Q: The target is a TPR-region protein from Ecdysozoa, possibly just one domain of it: MEERHGRRTKSVDALKKCEHNADVLLAVAKLFWTERKIRKAREWFQRTVKIDPDFGDAWAFFYKFELLHGSQEEQDLVKKKCLQAEPRHGELWQQVSKDVENWRKRTDEILIELAEKLEIPR

The starting binder is a nanobody: QVQLQESGGGLVQPGGSLRLSCAASGDISNFFLMGWYRQSPGKQRELVATIVDDDFTLHVYSVKGRFTISRENAKNAWYLQMNSLKPEDTGVYYCHAIDLGYRNSWGQGTQVTVSS

The predicted pose of the binder on its target:
């Protein structure tokens, strides 16, 4: 539906809109996390990656969150969905994915490395 | 598209208080997220406080206990009560909302300066 006319220009505009919303939604997820409202934090992480599956930073925070608070099944599910989404955007994601030493890392390598580096939100 | 307008900013001494208001041009009951961001000199815009899913209020750690977000649906407005202000609270404060269609609305910003 969304890919039928003025695709290049409208796709860029749509992605910018989604990234902007996703930044806000990610911030909300992190706030619920700092409030130790684990169920709500999970809901908002899920909402964030659903609205913008291309947002790598959101996937990495979500994976870190489930590594700390989720069952093995929940951890595996986030990882699987991230691999299917193949995210390409996010300041932190791109710092890892475009590291000179490891140019063009696979999605699972980026996810694991970034989740290791991330700090739990205060 | 709903338009947002902030008011209530200004110059205040450390320890002082300000109350920011965000007036919306339309019915705010259609927003699932409404809140406040600020941009300090030399920094990126950051979330300060938000109301989500009708009743959950969330505040970032640096303002928790000092700032309180609230809303008045009847007036199509929400507010940020800022107490015990510190110089690091200085910045331009923007109100922000997302409606059920995931459309963003941003205000133009109001300056808050905390300086002796």
């Amino acid at each position: 539906m969304e890919e039928r006319h003025g695709r290049r220009t409208k796709s860029v505009d749509a992605l910018k809109k989604c990234e902007h919303n996703a930044d806000v939604l990610l911030a909300v997820a992190k706030l619920f996390w700092t409030e130790r409202k684990i169920r709500k934090a999970r809901e908002w992480f899920q909402r964030t990656v659903k609205i913008d599956p291309d947002f790598g930073d959101a996937w990495a925070f979500f994976y870190k969150f489930e590594l700390l608070h989720g069952s093995q099944e929940e951890q595996d599910l986030v990882k699987k969905k991230c691999l299917q989404a193949e995210p390409r955007h996010g300041e932190l994601w791109q710092q890892v994915s475009k590291d000179v030493e490891n140019w063009r890392k696979r999605t699972d390598e980026i996810l694991i490395e970034l989740a290791e580096k991330l700090e739990i939100p205060r | 598209q709903v338009q947002l307008q902030e008011s209530g900013g200004g110059l205040v001494q450390p320890g002082g208080s300000l109350r920011l208001s965000c007036a919306a041009s339309g019915d705010i009951s259609n927003f699932f997220l409404m809140g406040w961001y600020r941009q300090s000199p030399g920094k990126q815009r950051e979330l300060v406080a938000t109301i989500v899913d009708d009743d959950f209020t969330l505040h970032v750690y640096s303002v928790k206990g000092r700032f309180t977000i609230s809303r008045e649906n009847a007036k199509n407005a929400w507010y940020l009560q800022m107490n015990s202000l510190k110089p690091e609270d200085t910045g331009v404060y923007y109100c922000h909302a997302i409606d059920l269609g995931y459309r963003n609305s941003w205000g133009q910003g109001t300056q808050v300066t905390v300086s002796s």

With residues numbered sequentially along each chain, how does it sit?

A: It covers a helical face, with binder F32, L33, L47, V52, L58 and I98 against a hydrophobic patch of target V24, L25, V28, L31, F32 and W44. Binder D53 pairs with target K40 and R47, while CDR3 residues Y102 and N104 hydrogen-bond to target N21. Every structure and effect on binding here is computed, a prediction model's judgment of the interface, with nothing measured.

Q: What does I98->M in CDR3 do?

A: The modelled interface improves. Isoleucine touches only target V24, whereas the longer, flexible methionine also reaches N21 and L25. That wider coverage probably outweighs binder D53 losing its bonds to target W44 and R47. This candidate becomes the working design.

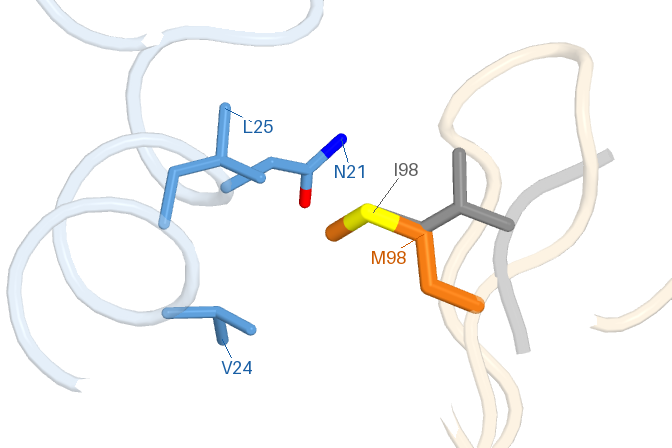
I98->M beside target N21, V24 and L25, with the old side chain gray, the new one orange and target residues blue. Here and below, any dashes link polar atoms that lie close in one sampled model; a bond that most other predictions lack is treated as absent in the text.

Q: And T50->M in CDR2?

A: It is disfavored by the calculation. Threonine grazes target V28 and L31. Methionine settles against V28, but binder F56 loses target K37, so the added bulk may disturb the loop.

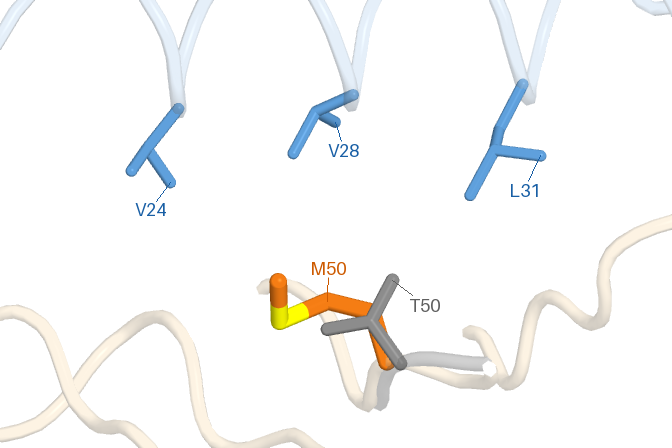
T50->M near target V24, V28 and L31.

Q: What about T50->G?

A: The modelled interface deteriorates sharply. Glycine makes no lasting contact, the nanobody moves, and its grip on target W44, A27 and E35 loosens. Binder D53 also nears the like-charged target E43. Threonine may support the loop's shape, and it stays.

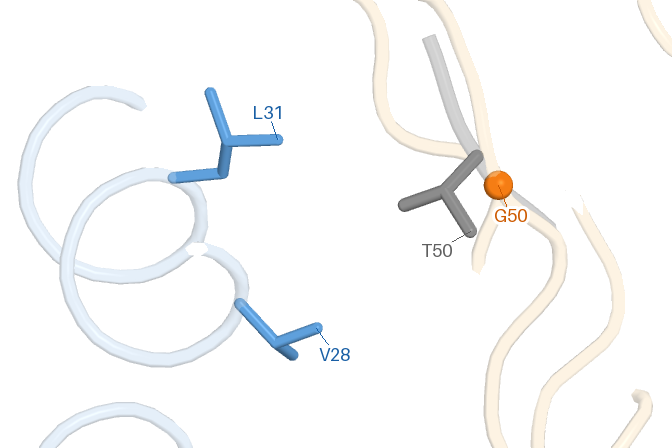
T50->G near target V28 and L31.

Q: How do L58->Y and Y102->A fare together?

A: The calculation strongly disfavors them, and no reliable binding arrangement emerges. Leucine sits against target L31, F32 and E35, while the original tyrosine covers L25, R47 and I51. Either crowding the first site or emptying the second could be responsible.

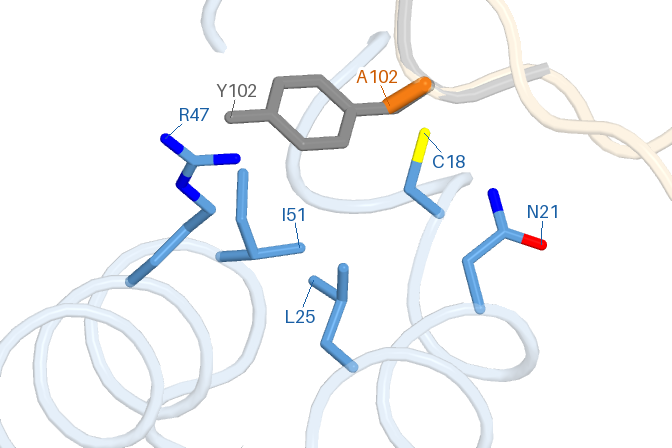
Y102->A overlaid on the earlier pose, near target N21, L25, R47 and I51.

Q: What happens with Y102->S and R103->S?

A: This candidate is heavily disfavored, and the model cannot place it with confidence. Binder R103 has no persistent target contact to lose, so suspicion falls on removing the tyrosine ring, though the edits are not separated.

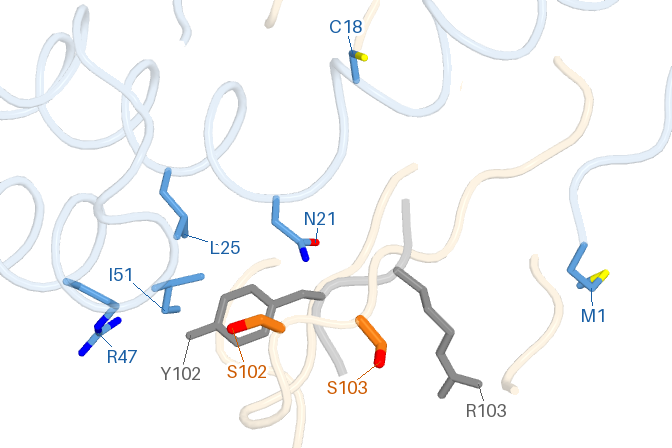
Y102->S and R103->S with target N21, L25, R47 and I51.

Q: And D53->N with Y102->V?

A: The modelled interface deteriorates greatly, leaving no dependable pose. Binder D53 only brushes target K40 and W44 in the working design. Valine may be too short to replace the ring, but the lost charge could also matter.

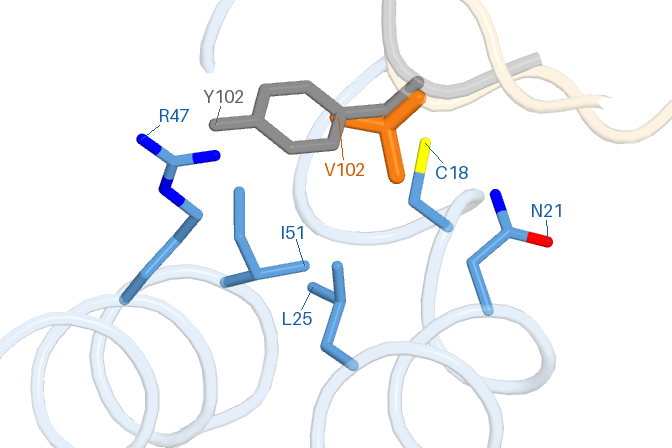
Y102->V overlaid on the earlier pose, near target N21, L25, R47 and I51.

Q: What does L58->F do alone?

A: It is strongly disfavored by the calculation. Phenylalanine meets the same target L31, F32 and E35, yet binder L47 loses target A27 and binder V60 loses target L31. The ring probably props the neighboring framework away.

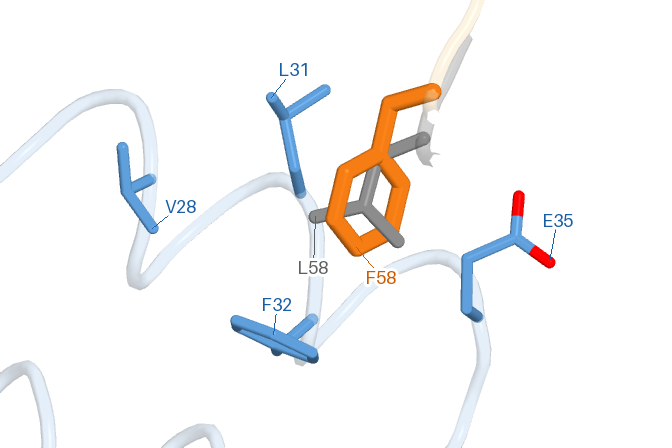
L58->F beside target L31, F32 and E35.

Q: How about F56->E with N104->Q?

A: The calculation favors this pair, and both enter the working design. Phenylalanine lies against target F32, K37 and K40. Glutamate keeps the F32 contact and forms a salt bridge with K37, suiting this lysine-rich edge. Glutamine, longer than asparagine, keeps the hydrogen bond to target N21 and adds one to H20. Either edit could supply the gain.

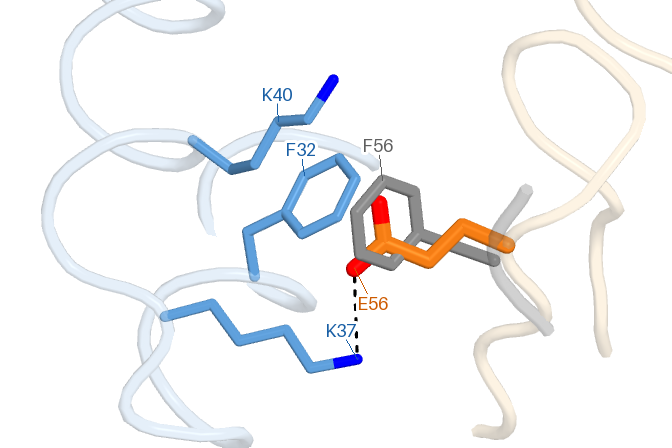
F56->E beside target F32, K37 and K40.

Q: What comes of L58->R and Y102->F?

A: The modelled interface deteriorates severely, with no trustworthy placement. Phenylalanine preserves the ring, whereas arginine brings bulk and charge to leucine's spot by target L31 and F32. That makes arginine the likelier cause, without clearing the loss of tyrosine's hydroxyl.

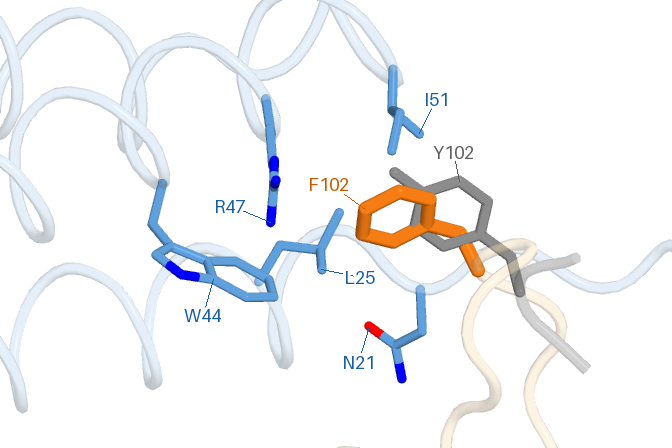
Y102->F near target N21, L25 and I51.

Q: And L33->I in CDR1 with L58->A?

A: Together they are favored by the calculation and carried forward. Isoleucine keeps leucine's contacts with target V28 and W44 and adds L25. Alanine still touches target L31 and F32, along with E35, perhaps letting the surfaces sit closer. Binder D54 also takes over the salt bridge to target K40 from D53. The credit cannot be divided between the edits.

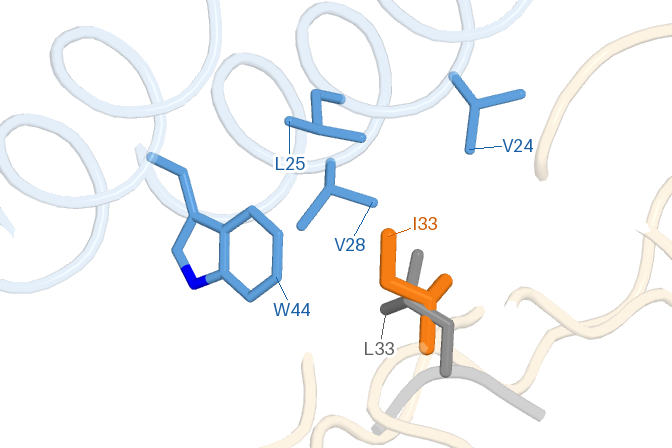
L33->I among target V24, L25, V28 and W44.

Q: What about V52->D and M98->F?

A: The modelled interface deteriorates markedly. Aspartate gains a salt bridge to target K40 but gives up valine's contacts with F32 and W44, plausibly a poor trade beside aromatic rings. Phenylalanine keeps methionine's partners, though binder I33 loses target L25 and binder H96 loses target V24.

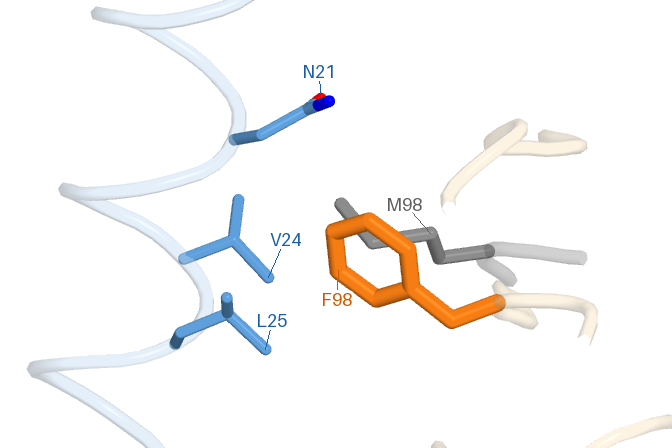
M98->F beside target N21, V24 and L25.

Q: How do A58->K and Y102->K turn out?

A: They are strongly disfavored, and the model finds no convincing pose. Both put a positive charge where the binder meets hydrophobic residues, target L31 and F32 at one site and I51 at the other, which is probably costly.

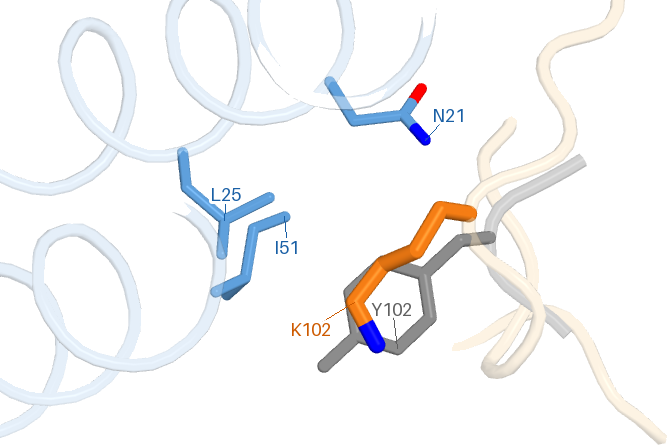
Y102->K overlaid on the earlier pose, near target N21, L25 and I51.

Q: And V52->P?

A: The calculation disfavors it. Proline retains valine's contacts with target F32 and W44, while binder Y61 loses target R122. The contacts offer no clear explanation, though proline may strain the loop backbone.

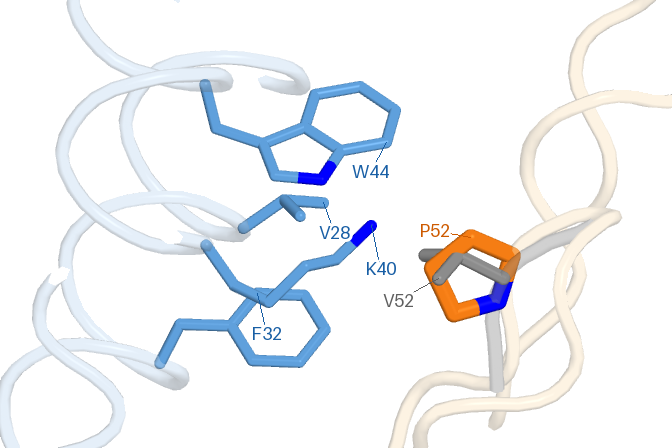
V52->P near target V28, F32 and W44.

Q: What do V52->F and T57->W do?

A: The modelled interface deteriorates steeply. Phenylalanine adds target V28, but binder I33 loses V28 and L25, and binder M98 also loses L25. Position 57 gives up its backbone hydrogen bond to target K37. The larger side chains may wedge the surfaces apart.

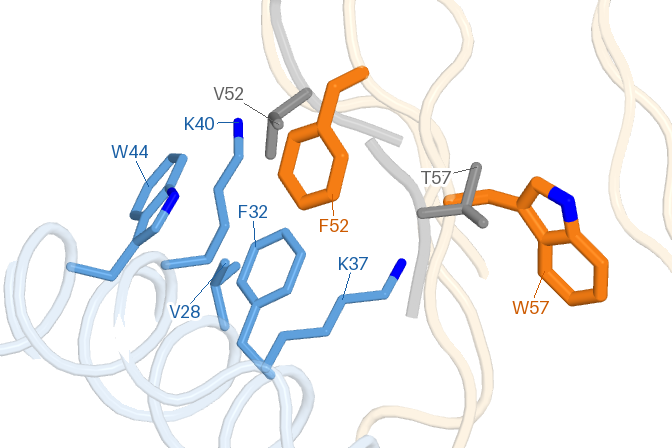
V52->F and T57->W with target V28, F32, K37 and W44.

Q: What about T57->N with Y102->R?

A: This candidate is heavily disfavored, with its placement left uncertain. The original residues make backbone hydrogen bonds to target K37 and N21, respectively. New side chains could in principle keep those, so altered loop shape or a charge beside target I51 may be to blame.

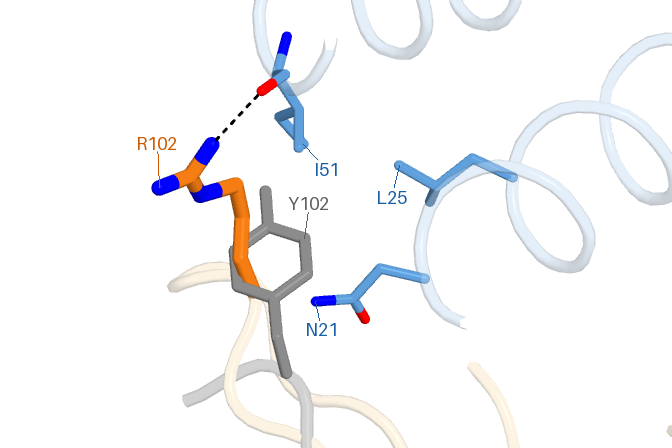
Y102->R near target N21, L25 and I51.

Q: And I33->K with H59->Y?

A: The calculation strongly disfavors them and yields no credible arrangement. Lysine would bury a charge among target L25, V28 and W44, where isoleucine sits. Binder H59 bonds to target E35 through its backbone, and the tyrosine's own effect is unknown.

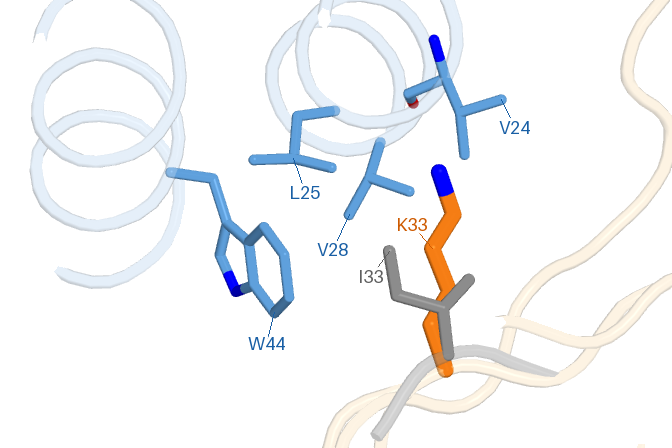
I33->K overlaid on the earlier pose, among target V24, L25, V28 and W44.

Q: How do A58->V and Y102->L fare?

A: The modelled interface deteriorates. Valine keeps alanine's partners, and leucine keeps both the backbone bond to target N21 and the I51 contact. However, binder I33 loses target L25 and V28, and binder D54 loses target K40. Either edit may subtly alter the seating.

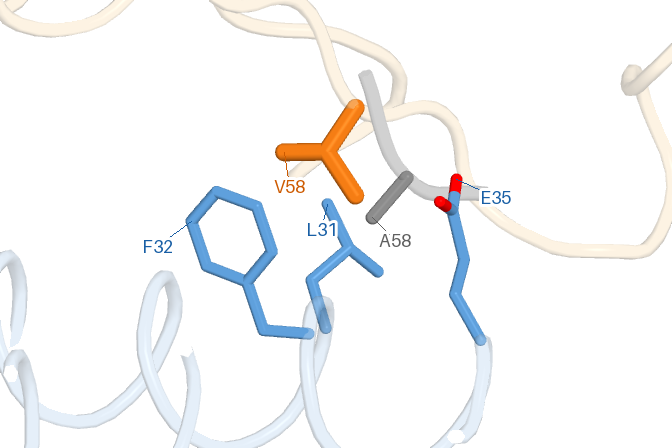
A58->V beside target L31, F32 and E35.

Q: What happens with V52->F and E56->Q?

A: The pair is strongly disfavored. Neutral glutamine forfeits the salt bridge to target K37. Phenylalanine again reaches target V28 while binder I33 and M98 lose target L25, a recurring pattern that suggests crowding at position 52.

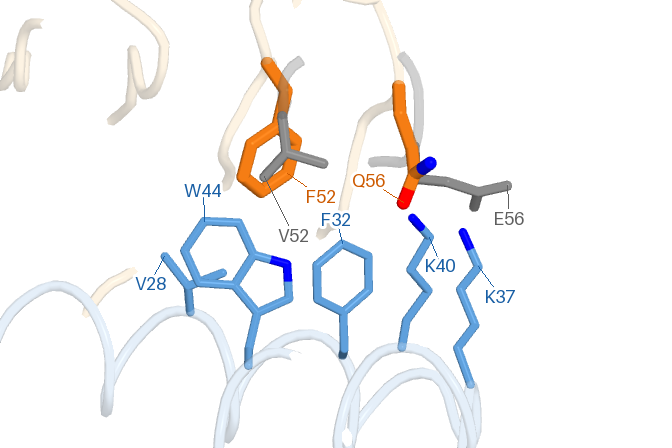
V52->F and E56->Q with target V28, F32, K37 and W44.

Q: And D54->Y with E56->Q?

A: The modelled interface deteriorates drastically. Tyrosine rests against target K40 and W44 and hydrogen-bonds to E43, but glutamine holds no stable contact. The salt bridges from these positions to target K37 and K40 vanish, and the nanobody is displaced. The acidic pair probably helps anchor it.

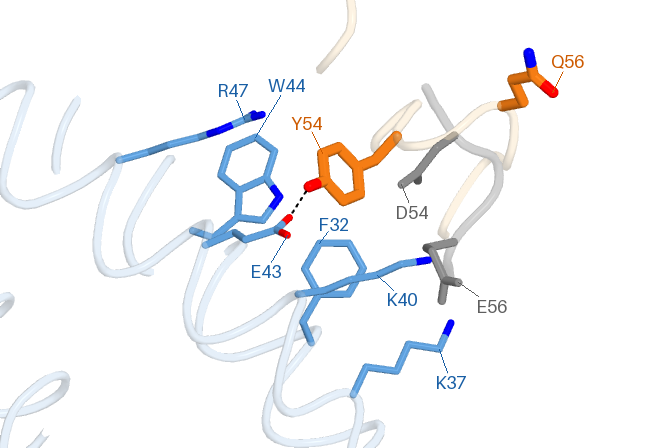
D54->Y and E56->Q with target K37, K40, E43 and W44.

Q: Which design comes out best overall?

A: The one combining L33->I, F56->E, L58->A, I98->M and N104->Q. The calculation favors it greatly over the start and is confident in its interface.

Its sequence is: QVQLQESGGGLVQPGGSLRLSCAASGDISNFFIMGWYRQSPGKQRELVATIVDDDETAHVYSVKGRFTISRENAKNAWYLQMNSLKPEDTGVYYCHAMDLGYRQSWGQGTQVTVSS

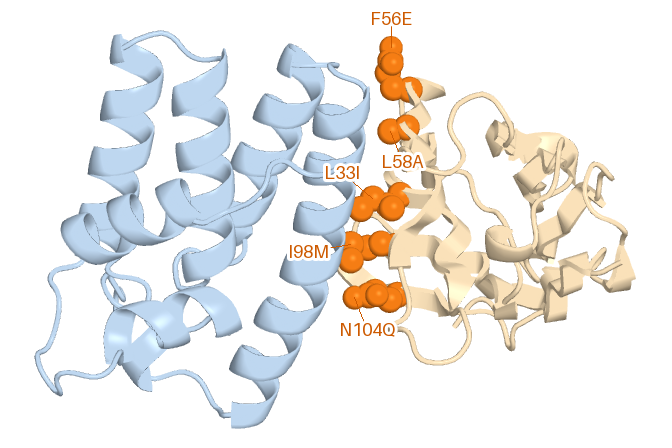
The whole final complex, with the target pale blue, the binder pale orange and side chains that differ from the start as orange spheres.

Q: So what does this target want from a binder?

A: The predictions favor close-fitting hydrophobic side chains in the center: binder I33 against target L25, V28 and W44, binder V52 against target F32 and W44, and binder M98 over target V24 and L25. Beside target L31, they favor a small alanine at binder position 58 and keeping threonine at 50.

At the edges, they favor acidic binder D54 and E56 facing target K40 and K37, and binder Q104 hydrogen-bonding to target H20 and N21. Backbone bonds from binder T57, H59 and Y102 complete the rim. Tyrosine is the safest choice at 102, although it is only ever replaced alongside another edit.

They disfavor charges in the hydrophobic patch, aromatic bulk at binder positions 52 and 58, glycine or methionine at 50, proline at 52, and neutralizing the acidic edge. Many of these lessons rest on paired edits, and all remain predictions.